# Designing an antibody Fv against POP5

The target was ribonuclease P/MRP protein subunit POP5 from Taphrinales.

Target sequence: MVRLKNRYILFEVLHPSTEVLSISQRQLVDMLRDEVALNFGKHGSGLLASSLHLKYYSSMTGRGILQADRAHYRLAWAALTYLKLPGQHRVSNEAIGPVIKVLGISGTIRKAEERLISVDQHQLFIQG

Starting Fv, with heavy (HC) and light (LC) chains each numbered sequentially: VH: QVQLVQSGAEVKKPGSSVKVSCKASGYTFSLFNVHWVRQAPGQGLEWMGVIFPMLGVADYNQRFKGRVTITADESTSTAYMELSSLRSEDTAVYYCARLEFSRHALDYWGQGTLVTVSS VL: DIVMTQTPLSLSVTPGQPASISCRSSRSLVRKYSGAGVHWYLQKPGQSPQLLIYKVSNRFIGVPDRFSGSGSGTDFTLKISRVEAEDVGVYYCSQNYDNTLTFGQGTKLEIK

A model of the two together, with the target as the first chain:
């Protein structure tokens, strides 16, 4: 019996203000699927149709975990990297508004969760 | 600098095939899609298809009904377009062009390759 | 297939005067979150096409600000506020909804 293997992409939505970005989990997934279609067409959309899942997203921290199958997670990674969120624009060569940063990629959901906890703890320690 | 350099002009007979190359430089080949667009003399632009180097697959304009094959060689950063069963109406300039992911547009184009199909 | 229809197919413009080119799609091209993948290209005489405007209204690098794009849904417009001699050529709109591109018929711009 063959087990399906996945990759877990830890990411963070960075916003220049202290306000929490009002993007639902459903909206974020829909935006990611749009980006895949625009960059990789029907082929990319088909490869991710059943495997792309947002396993975790907190509007409080702006951090999330995106699941994709091992064979095609690079498409999901590219979509996260190139996605432009509402309110993002450029002023004088600098992006203004929310951006997505990929923090790491893990082979199991447990390792992604451990990394998320570590990032949250580090952030709280620095703030203090 | 980003460049797409295409193979030279060709003269072909009806019923034969042509294979045009498009060698890319100045960027990481696998991170961009390559589209093929043709232009008959005095006519507009007609999309032929795309290769997704990251995926290793291609997609085609159904107007060509399986006559076109688009491939890529990652090791040489080269895309290829082969058109078979040539007809006189296939006489055109054939362009390759790069699609940039963040803009979703064809930002750099090759110089074009004239293919003449003479009966 | 998504059909892109340009009007007019030909323009003759006195230098310094504005020009406007319309492009209409057979279906809505707006995605809820990604906007519209509508782009404009200029093919100068004897040259390959070059990108002018991407995603409806964004100027590509080096494109003068006298070029602007607008539109939504099925209707898109390219405007040149003051036409110059170097603007001569054929203008094409295109759509990229799912990496299967289509182009308008082209609009030939000439100087009077």
């Amino acid at each position: 019996m063959v087990r399906l293997k996945n990759r877990y992409i830890l990411f963070e939505v960075l916003h220049p203000s202290t306000e929490v970005l009002s993007i639902s989990q459903r909206q974020l997934v829909d935006m990611l699927r749009d980006e895949v279609a625009l960059n990789f067409g029907k082929h990319g959309s088909g490869l991710l149709a059943s495997s792309l899942h947002l396993k975790y997203y907190s509007s409080m921290t702006g951090r999330g975990i995106l699941q994709a199958d091992r064979a095609h997670y690079r498409l999901a990674w590219a979509a996260l990297t190139y996605l432009k969120l509402p309110g993002q624009h450029r002023v004088s060569n600098e992006a203004i508004g929310p951006v997505i940063k990929v923090l790491g990629i893990s082979g199991t959901i447990r390792k992604a969760e451990e990394r998320l906890i570590s990032v949250d703890q580090h952030q709280l320690f620095i703030q203090g | 600098q980003v460049q797409l350099v295409q193979s030279g002009a060709e003269v072909k007979k009806p019923g034969s095939s042509v294979k045009v190359s498009c060698k890319a430089s100045g960027y990481t080949f696998s991170l961009f899609n390559v589209h093929w667009v043709r232009q008959a003399p005095g006519q507009g632009l007609e999309w032929m298809g795309v290769i997704f180097p990251m995926l290793g697959v291609a997609d085609y304009n159904q107007r060509f009904k399986g006559r076109v094959t688009i491939t890529a060689d990652e090791s040489t950063s080269t895309a290829y377009m082969e058109l078979s069963s040539l007809r006189s109406e296939d006489t055109a300039v054939y362009y390759c062009a790069r699609l940039e992911f963040s803009r979703h547009a064809l930002d750099y184009w090759g110089q074009g390759t004239l293919v003449t199909v003479s009966s | 297939d998504i059909v892109m229809t340009q009007t007019p197919l030909s323009l003759s413009v006195t230098p310094g005067q504005p020009a406007s080119i319309s492009c209409r799609s057979s279906r809505s091209l707006v995605r809820k979150y990604s906007g519209a993948g509508v782009h404009w290209y200029l093919q100068k005489p004897g040259q390959s096409p070059q990108l002018l405007i991407y995603k409806v209204s964004n100027r590509f690098i080096g494109v003068p600000d006298r070029f602007s794009g607008s539109g939504s849904g099925t209707d898109f417009t390219l405007k040149i506020s003051r036409v110059e001699a170097e603007d001569v050529g054929v203008y094409y709109c295109s759509q990229n909804y799912d990496n299967t591109l289509t182009f308008g018929q082209g609009t030939k711009l000439e100087i009077k």

All structures and binding effects described here were computed, and none was measured.

## LC Y33V and LC D98Q

Together, LC Y33V and LC D98Q were predicted to strongly disfavor binding. In the parent, LC Y33 of CDR-L1 lay against helical target residues Q27, D30 and M31, while LC D98 of CDR-L3 grazed target A37, G41 and K42. The mutant could not be placed reliably. Losing the broad ring, the negative charge or both may have been responsible.

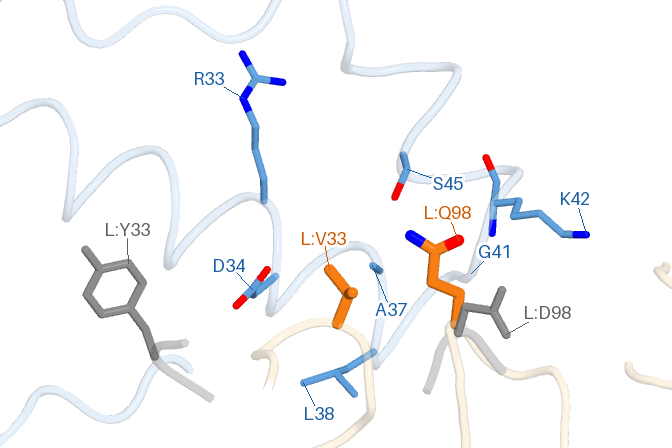
LC Y33V and LC D98Q, overlaid on the parent's pose near target D34, A37, G41 and K42, with old side chains gray, new ones orange and target residues blue. These views use one predicted model apiece and draw its polar contacts as dashes; the text counts only contacts that most of the models share.

## HC A58N and LC S34H

Under HC A58N and LC S34H, predicted affinity held steady. HC position 58, in CDR-H2, only brushed target H43 with either side chain. In CDR-L1, serine had skimmed target D34, E35 and L38, whereas histidine rested on L38. New contacts, including a salt bridge from LC K32 to target D30, may have been offset by HC M54 leaving target F40 and L75. The parent was kept.

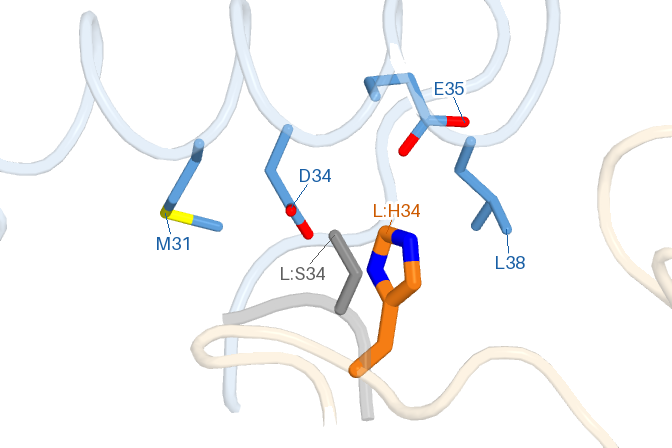
LC S34H beside target M31, D34, E35 and L38.

## LC S34G and LC N99G

With LC S34G and LC N99G, modelled binding stayed about the same. LC N99 of CDR-L3 had hydrogen-bonded to the backbone of target L38 and N39, and glycine gave up those bonds. However, the backbones of LC G34 and LC Y33 now bonded to target D34, perhaps compensating. Neither change was retained.

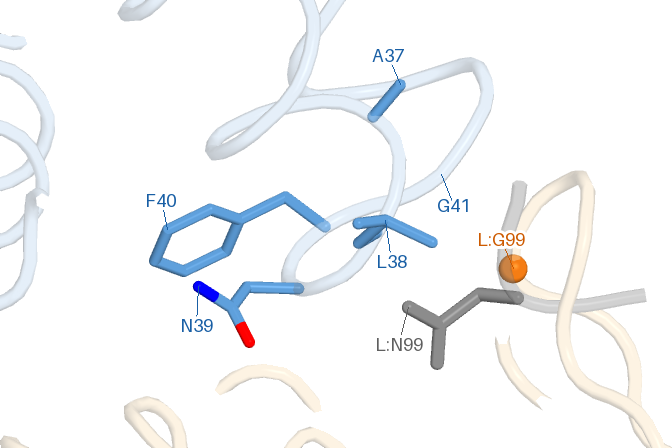
LC N99G beside target A37 through G41.

## HC A58Y and LC Y33N

When HC A58Y and LC Y33N were introduced, predicted affinity fell, and the mutant's pose was uncertain. Tyrosine added bulk at a position that had scarcely reached target H43. Asparagine removed the ring that had covered target Q27, D30 and M31. This second setback involving LC Y33 suggested that the helix suited a broad side chain, although neither replacement was tested alone.

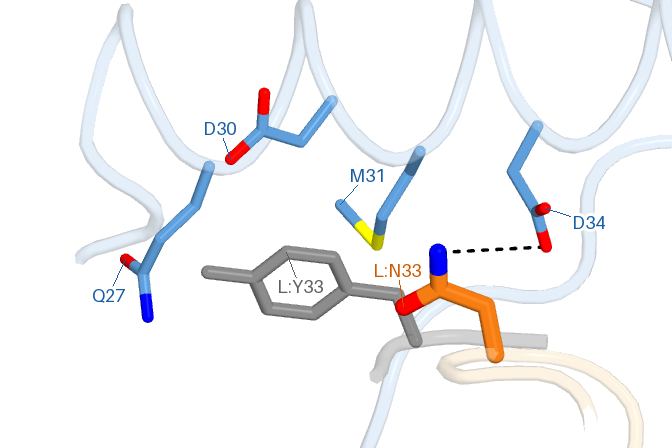
LC Y33N beside target Q27, D30, M31 and D34.

## HC F52L and LC Y97S

Computed affinity following HC F52L and LC Y97S turned out much lower. HC F52 of CDR-H2 had packed against target F40, an aromatic pairing that leucine could not reproduce. LC Y97 had made only glancing contact with target A37 and L38, but might have supported CDR-L3. No dependable pose emerged to distinguish these explanations.

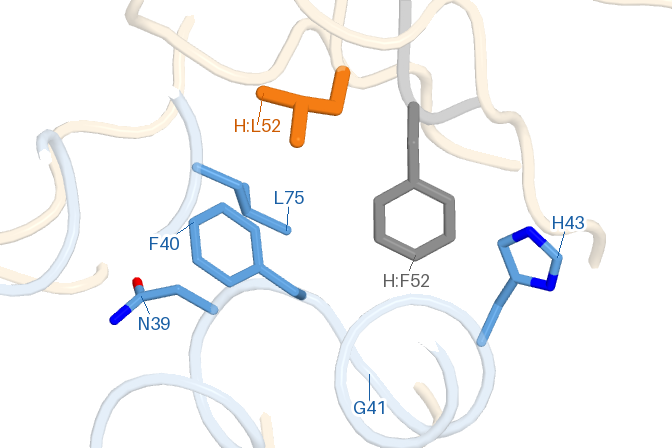
HC F52L near target N39, F40, H43 and L75.

## HC F101L and LC N96L

The combination of HC F101L and LC N96L was predicted to reduce affinity. HC F101 of CDR-H3 had rested against target N39, F40 and Y82, while LC N96 of CDR-L3 lay just within reach of target L38. Both leucines offered hydrophobic surface, but perhaps in shapes these loops could not accommodate. Without a reliable pose, the cause remained open.

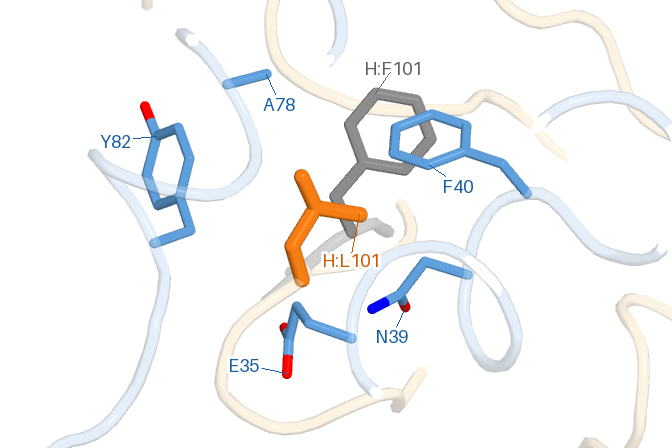
HC F101L near target N39, F40 and Y82.

## HC L55F and LC S34H

HC L55F with LC S34H disfavored binding in the prediction and left the pose unresolved. HC L55 of CDR-H2 had nestled against target L47 and L75, where a rigid ring may have been too bulky. LC S34H had already been tolerated beside target L38 in another pairing, making the phenylalanine the likelier cause. The starting design remained the parent.

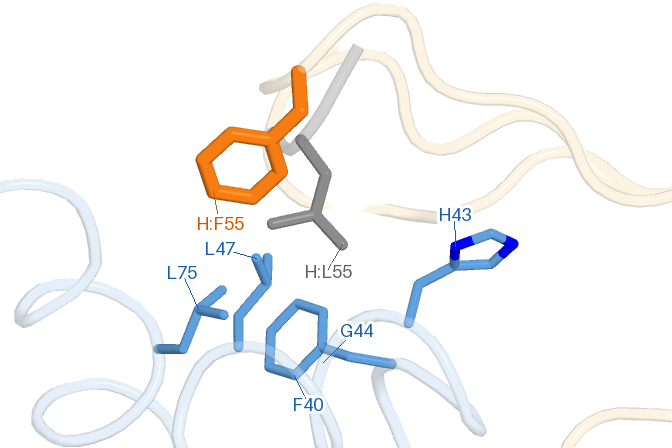
HC L55F, overlaid on the parent's pose near target F40, L47 and L75.

## HC H104V and LC N99S

Under HC H104V and LC N99S, predicted affinity went up. In CDR-H3, valine kept the histidine's packing against target L38 but lost its hydrogen bonds to target E35 and N39. LC S99 preserved the asparagine's bonds to the backbone of target L38 and N39 and extended them to F40 and G41.

The short hydroxyl side chain seemed well suited to this spot, where a target helix gave way to a loop, though the gain belonged to the pair. This mutant became the parent.

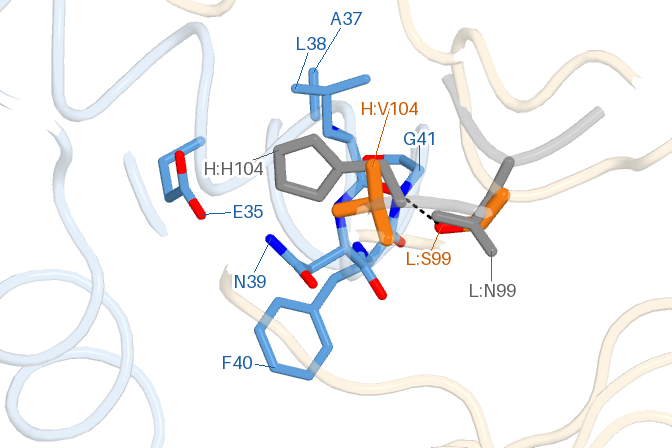
LC N99S and HC H104V beside target E35 and A37 through G41.

## HC F101P and LC D98E

With HC F101P and LC D98E, modelled binding improved. Proline maintained the phenylalanine's contact with target Y82 and added a backbone hydrogen bond to target N39. An aromatic ring was thus not essential, and proline may have held CDR-H3 in a useful shape that leucine could not.

LC D98 had only skirted target A37 and G41, whereas the longer glutamate packed against both and against K42. Both changes were carried forward, their separate contributions unknown.

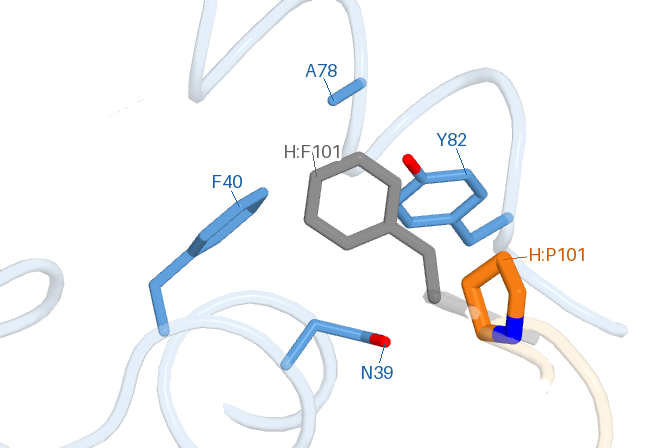
HC F101P beside target N39, F40, A78 and Y82.

## HC S102E and LC S99M

When HC S102E and LC S99M entered the new parent, predicted affinity fell sharply. HC S102 of CDR-H3 had scarcely met target Y82, and glutamate formed a salt bridge with target R90. Methionine, however, traded the serine's bonds to the backbone of target A37, L38, F40 and G41 for packing on N39 and F40. A bulky nonpolar group against that polar backbone plausibly cost more than the salt bridge returned.

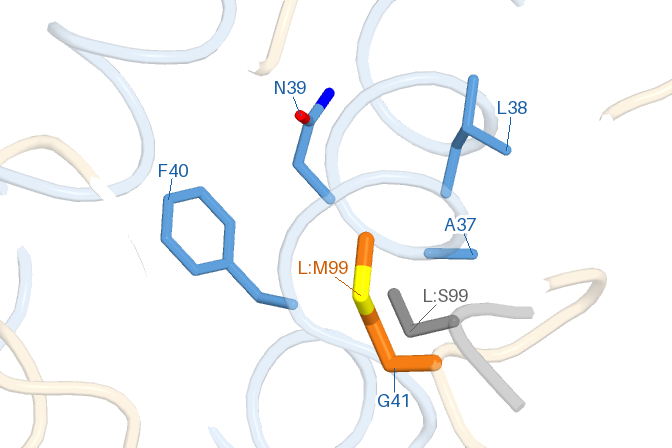
LC S99M beside target A37 through G41.

## LC R31Y and LC N96D

Affinity following LC R31Y and LC N96D was computed to be far lower, with no trustworthy pose. LC R31 of CDR-L1 had packed against target D34 and L38 and formed a salt bridge with D34, which neutral tyrosine could not replace. Aspartate at LC 96, a position bordering target L38, also added negative charge facing an acidic helix. Either could have hurt.

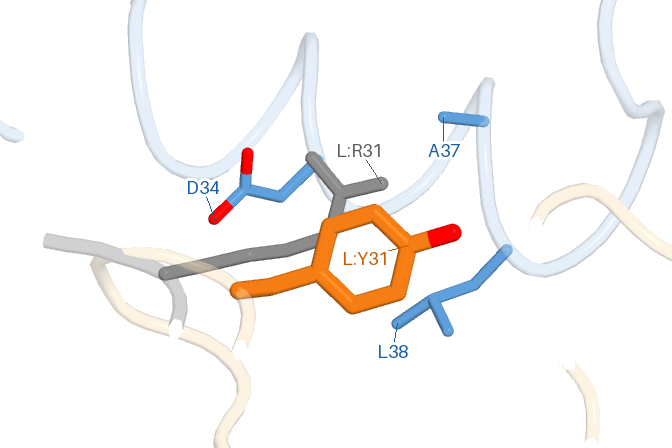
LC R31Y near target D34, A37 and L38.

## HC F52V and HC V104T

HC F52V with HC V104T was expected to be strongly affinity-reducing. The parent's HC F52 covered target N39 and F40, and its HC V104 leaned on target L38. Valine offered less reach than the ring, while threonine put a hydroxyl in place of a methyl. Both plausibly weakened nonpolar packing, but the mutant's placement was too uncertain to confirm this.

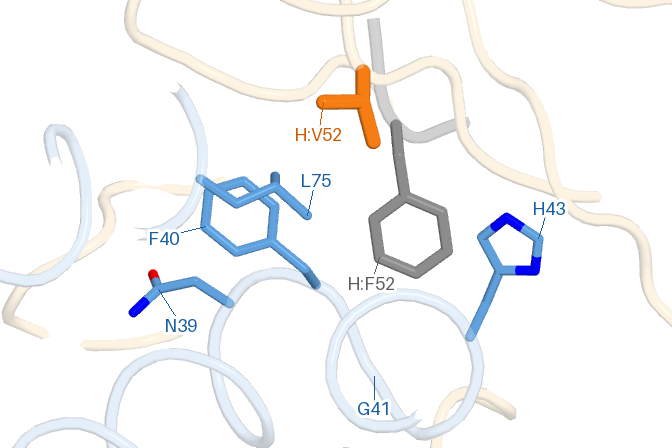
HC F52V near target N39, F40, H43 and L75.

## HC L31F and HC S102Q

HC L31F and HC S102Q had a neutral influence on predicted binding. HC position 31, in CDR-H1, bonded to target Y82 through its backbone with either side chain. Glutamine reached farther than serine, packing on target Y82 and hydrogen-bonding to its backbone and to target R90. Meanwhile, LC S99 lost its bonds to target A37 and F40, possibly cancelling the gain. The parent was unchanged.

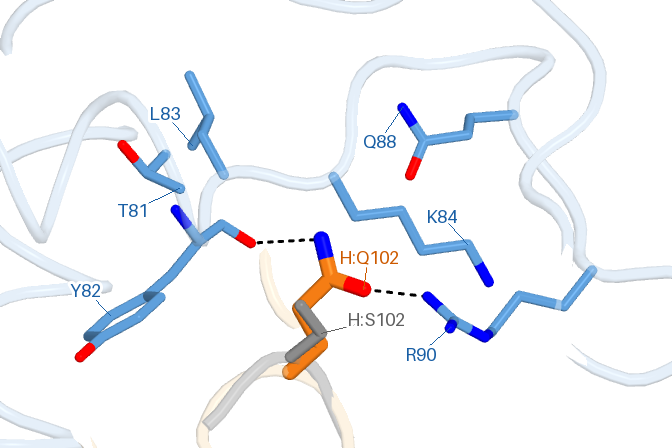
HC S102Q beside target Y82, K84 and R90.

## HC L31F and HC V104H

Under HC L31F and HC V104H, computed affinity rose. The restored histidine packed on target L38, as valine had, and recovered its hydrogen bond to target E35. HC F31 kept the backbone bond to target Y82, and HC S102 gained contact with target K84.

Because HC L31F had just appeared in a neutral pair, histidine was the likelier contributor. That reading also favored LC N99S as the source of the earlier gain alongside HC H104V. This mutant became the parent.

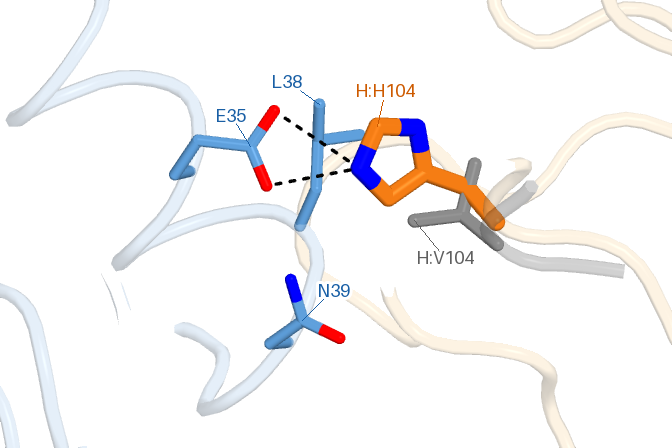
HC V104H beside target E35, L38 and N39.

## HC V57A and LC S34G

With HC V57A and LC S34G, predicted binding held steady. In CDR-H2, alanine still touched target H43 as valine had, and neighboring HC A58 and HC D59 gained hydrogen bonds to it. Glycine lost the serine's packing and hydrogen bond with target D34, while LC S99 released target A37 and L38. Gains and losses apparently balanced, and the changes were not kept.

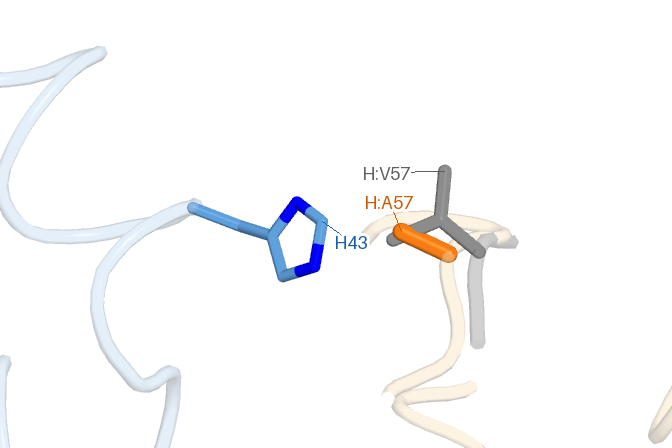
HC V57A beside target H43.

## HC F52G and LC R31G

When HC F52G and LC R31G were introduced, modelled affinity dropped steeply and no convincing pose was found. These changes removed both the ring against target N39 and F40 and the salt bridge to target D34. Glycine could replace neither interaction and may also have loosened both loops.

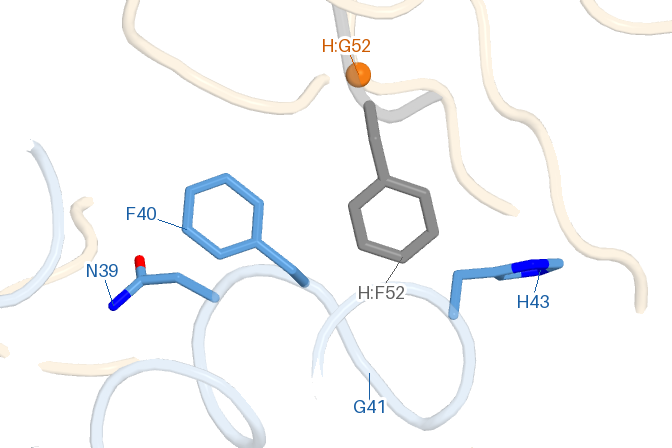
HC F52G, overlaid on the parent's pose near target N39, F40, G41 and H43.

## HC F52T and LC E98Q

Predicted affinity following HC F52T and LC E98Q turned out much lower. Threonine still touched target F40 but lost N39, and HC M54 and HC L55 both came away from F40. This suggested that the phenylalanine had helped seat CDR-H2. Glutamine only brushed target K42, where glutamate had packed, perhaps because it lacked the complementary charge. The parent was retained.

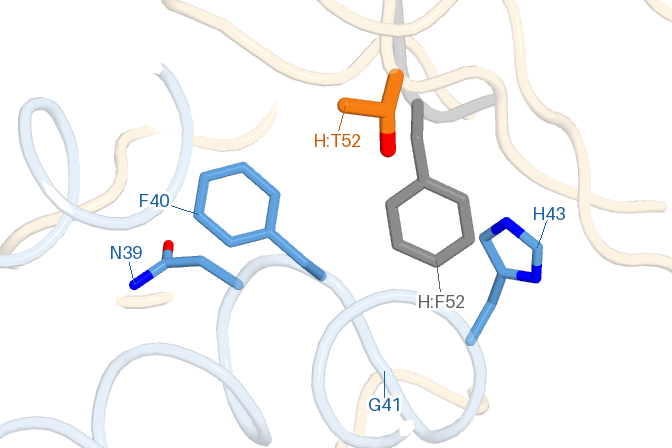
HC F52T beside target N39, F40, G41 and H43.

## The final design

The best design was the mutant made with HC L31F and HC V104H. It differed from the start by HC L31F, HC F101P, LC D98E and LC N99S. Its predicted binding was far better than the starting design's, with moderate confidence in the modelled interface.

Final sequence: VH: QVQLVQSGAEVKKPGSSVKVSCKASGYTFSFFNVHWVRQAPGQGLEWMGVIFPMLGVADYNQRFKGRVTITADESTSTAYMELSSLRSEDTAVYYCARLEPSRHALDYWGQGTLVTVSS VL: DIVMTQTPLSLSVTPGQPASISCRSSRSLVRKYSGAGVHWYLQKPGQSPQLLIYKVSNRFIGVPDRFSGSGSGTDFTLKISRVEAEDVGVYYCSQNYESTLTFGQGTKLEIK

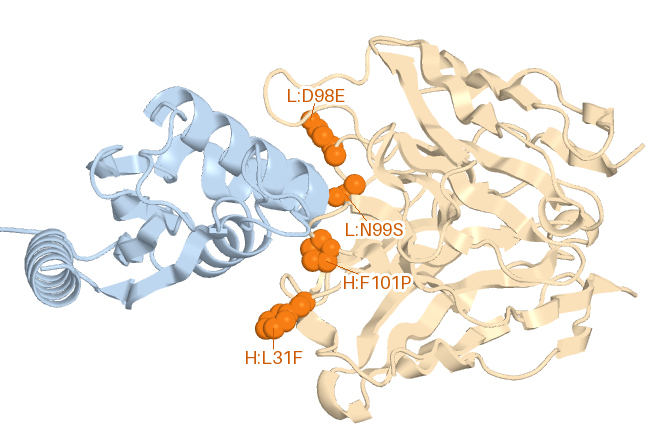
The final complex, with the target pale blue, the binder pale orange and side chains differing from the start as orange spheres.

## What the predictions favored against POP5

Around target F40 and L75, the predictions favored a hydrophobic cluster of aromatic HC F52 with aliphatic HC M54 and HC L55. On the helix bearing target D30 and D34, they favored the broad ring of LC Y33 and the positive charge of LC R31. HC H104 suited the adjoining surface by combining packing on target L38 with a hydrogen bond to E35.

At that helix's end, the preferred residues were a small hydrogen-bonding serine at LC 99 for the target backbone and an acidic glutamate at LC 98 beside target K42. Proline at HC 101 linked target N39 and Y82, while HC N33 and HC F31 added hydrogen bonds to N39 and Y82, respectively. LC 34 and HC 57 appeared more permissive.

Since changes always came in pairs, each preference remained an inference. The predictions argued against shrinking HC F52 or LC Y33, removing the charge at LC 31 or LC 98, placing leucine at HC 101, replacing LC N96, enlarging HC L55, or crowding the target backbone with a bulky nonpolar residue at LC 99.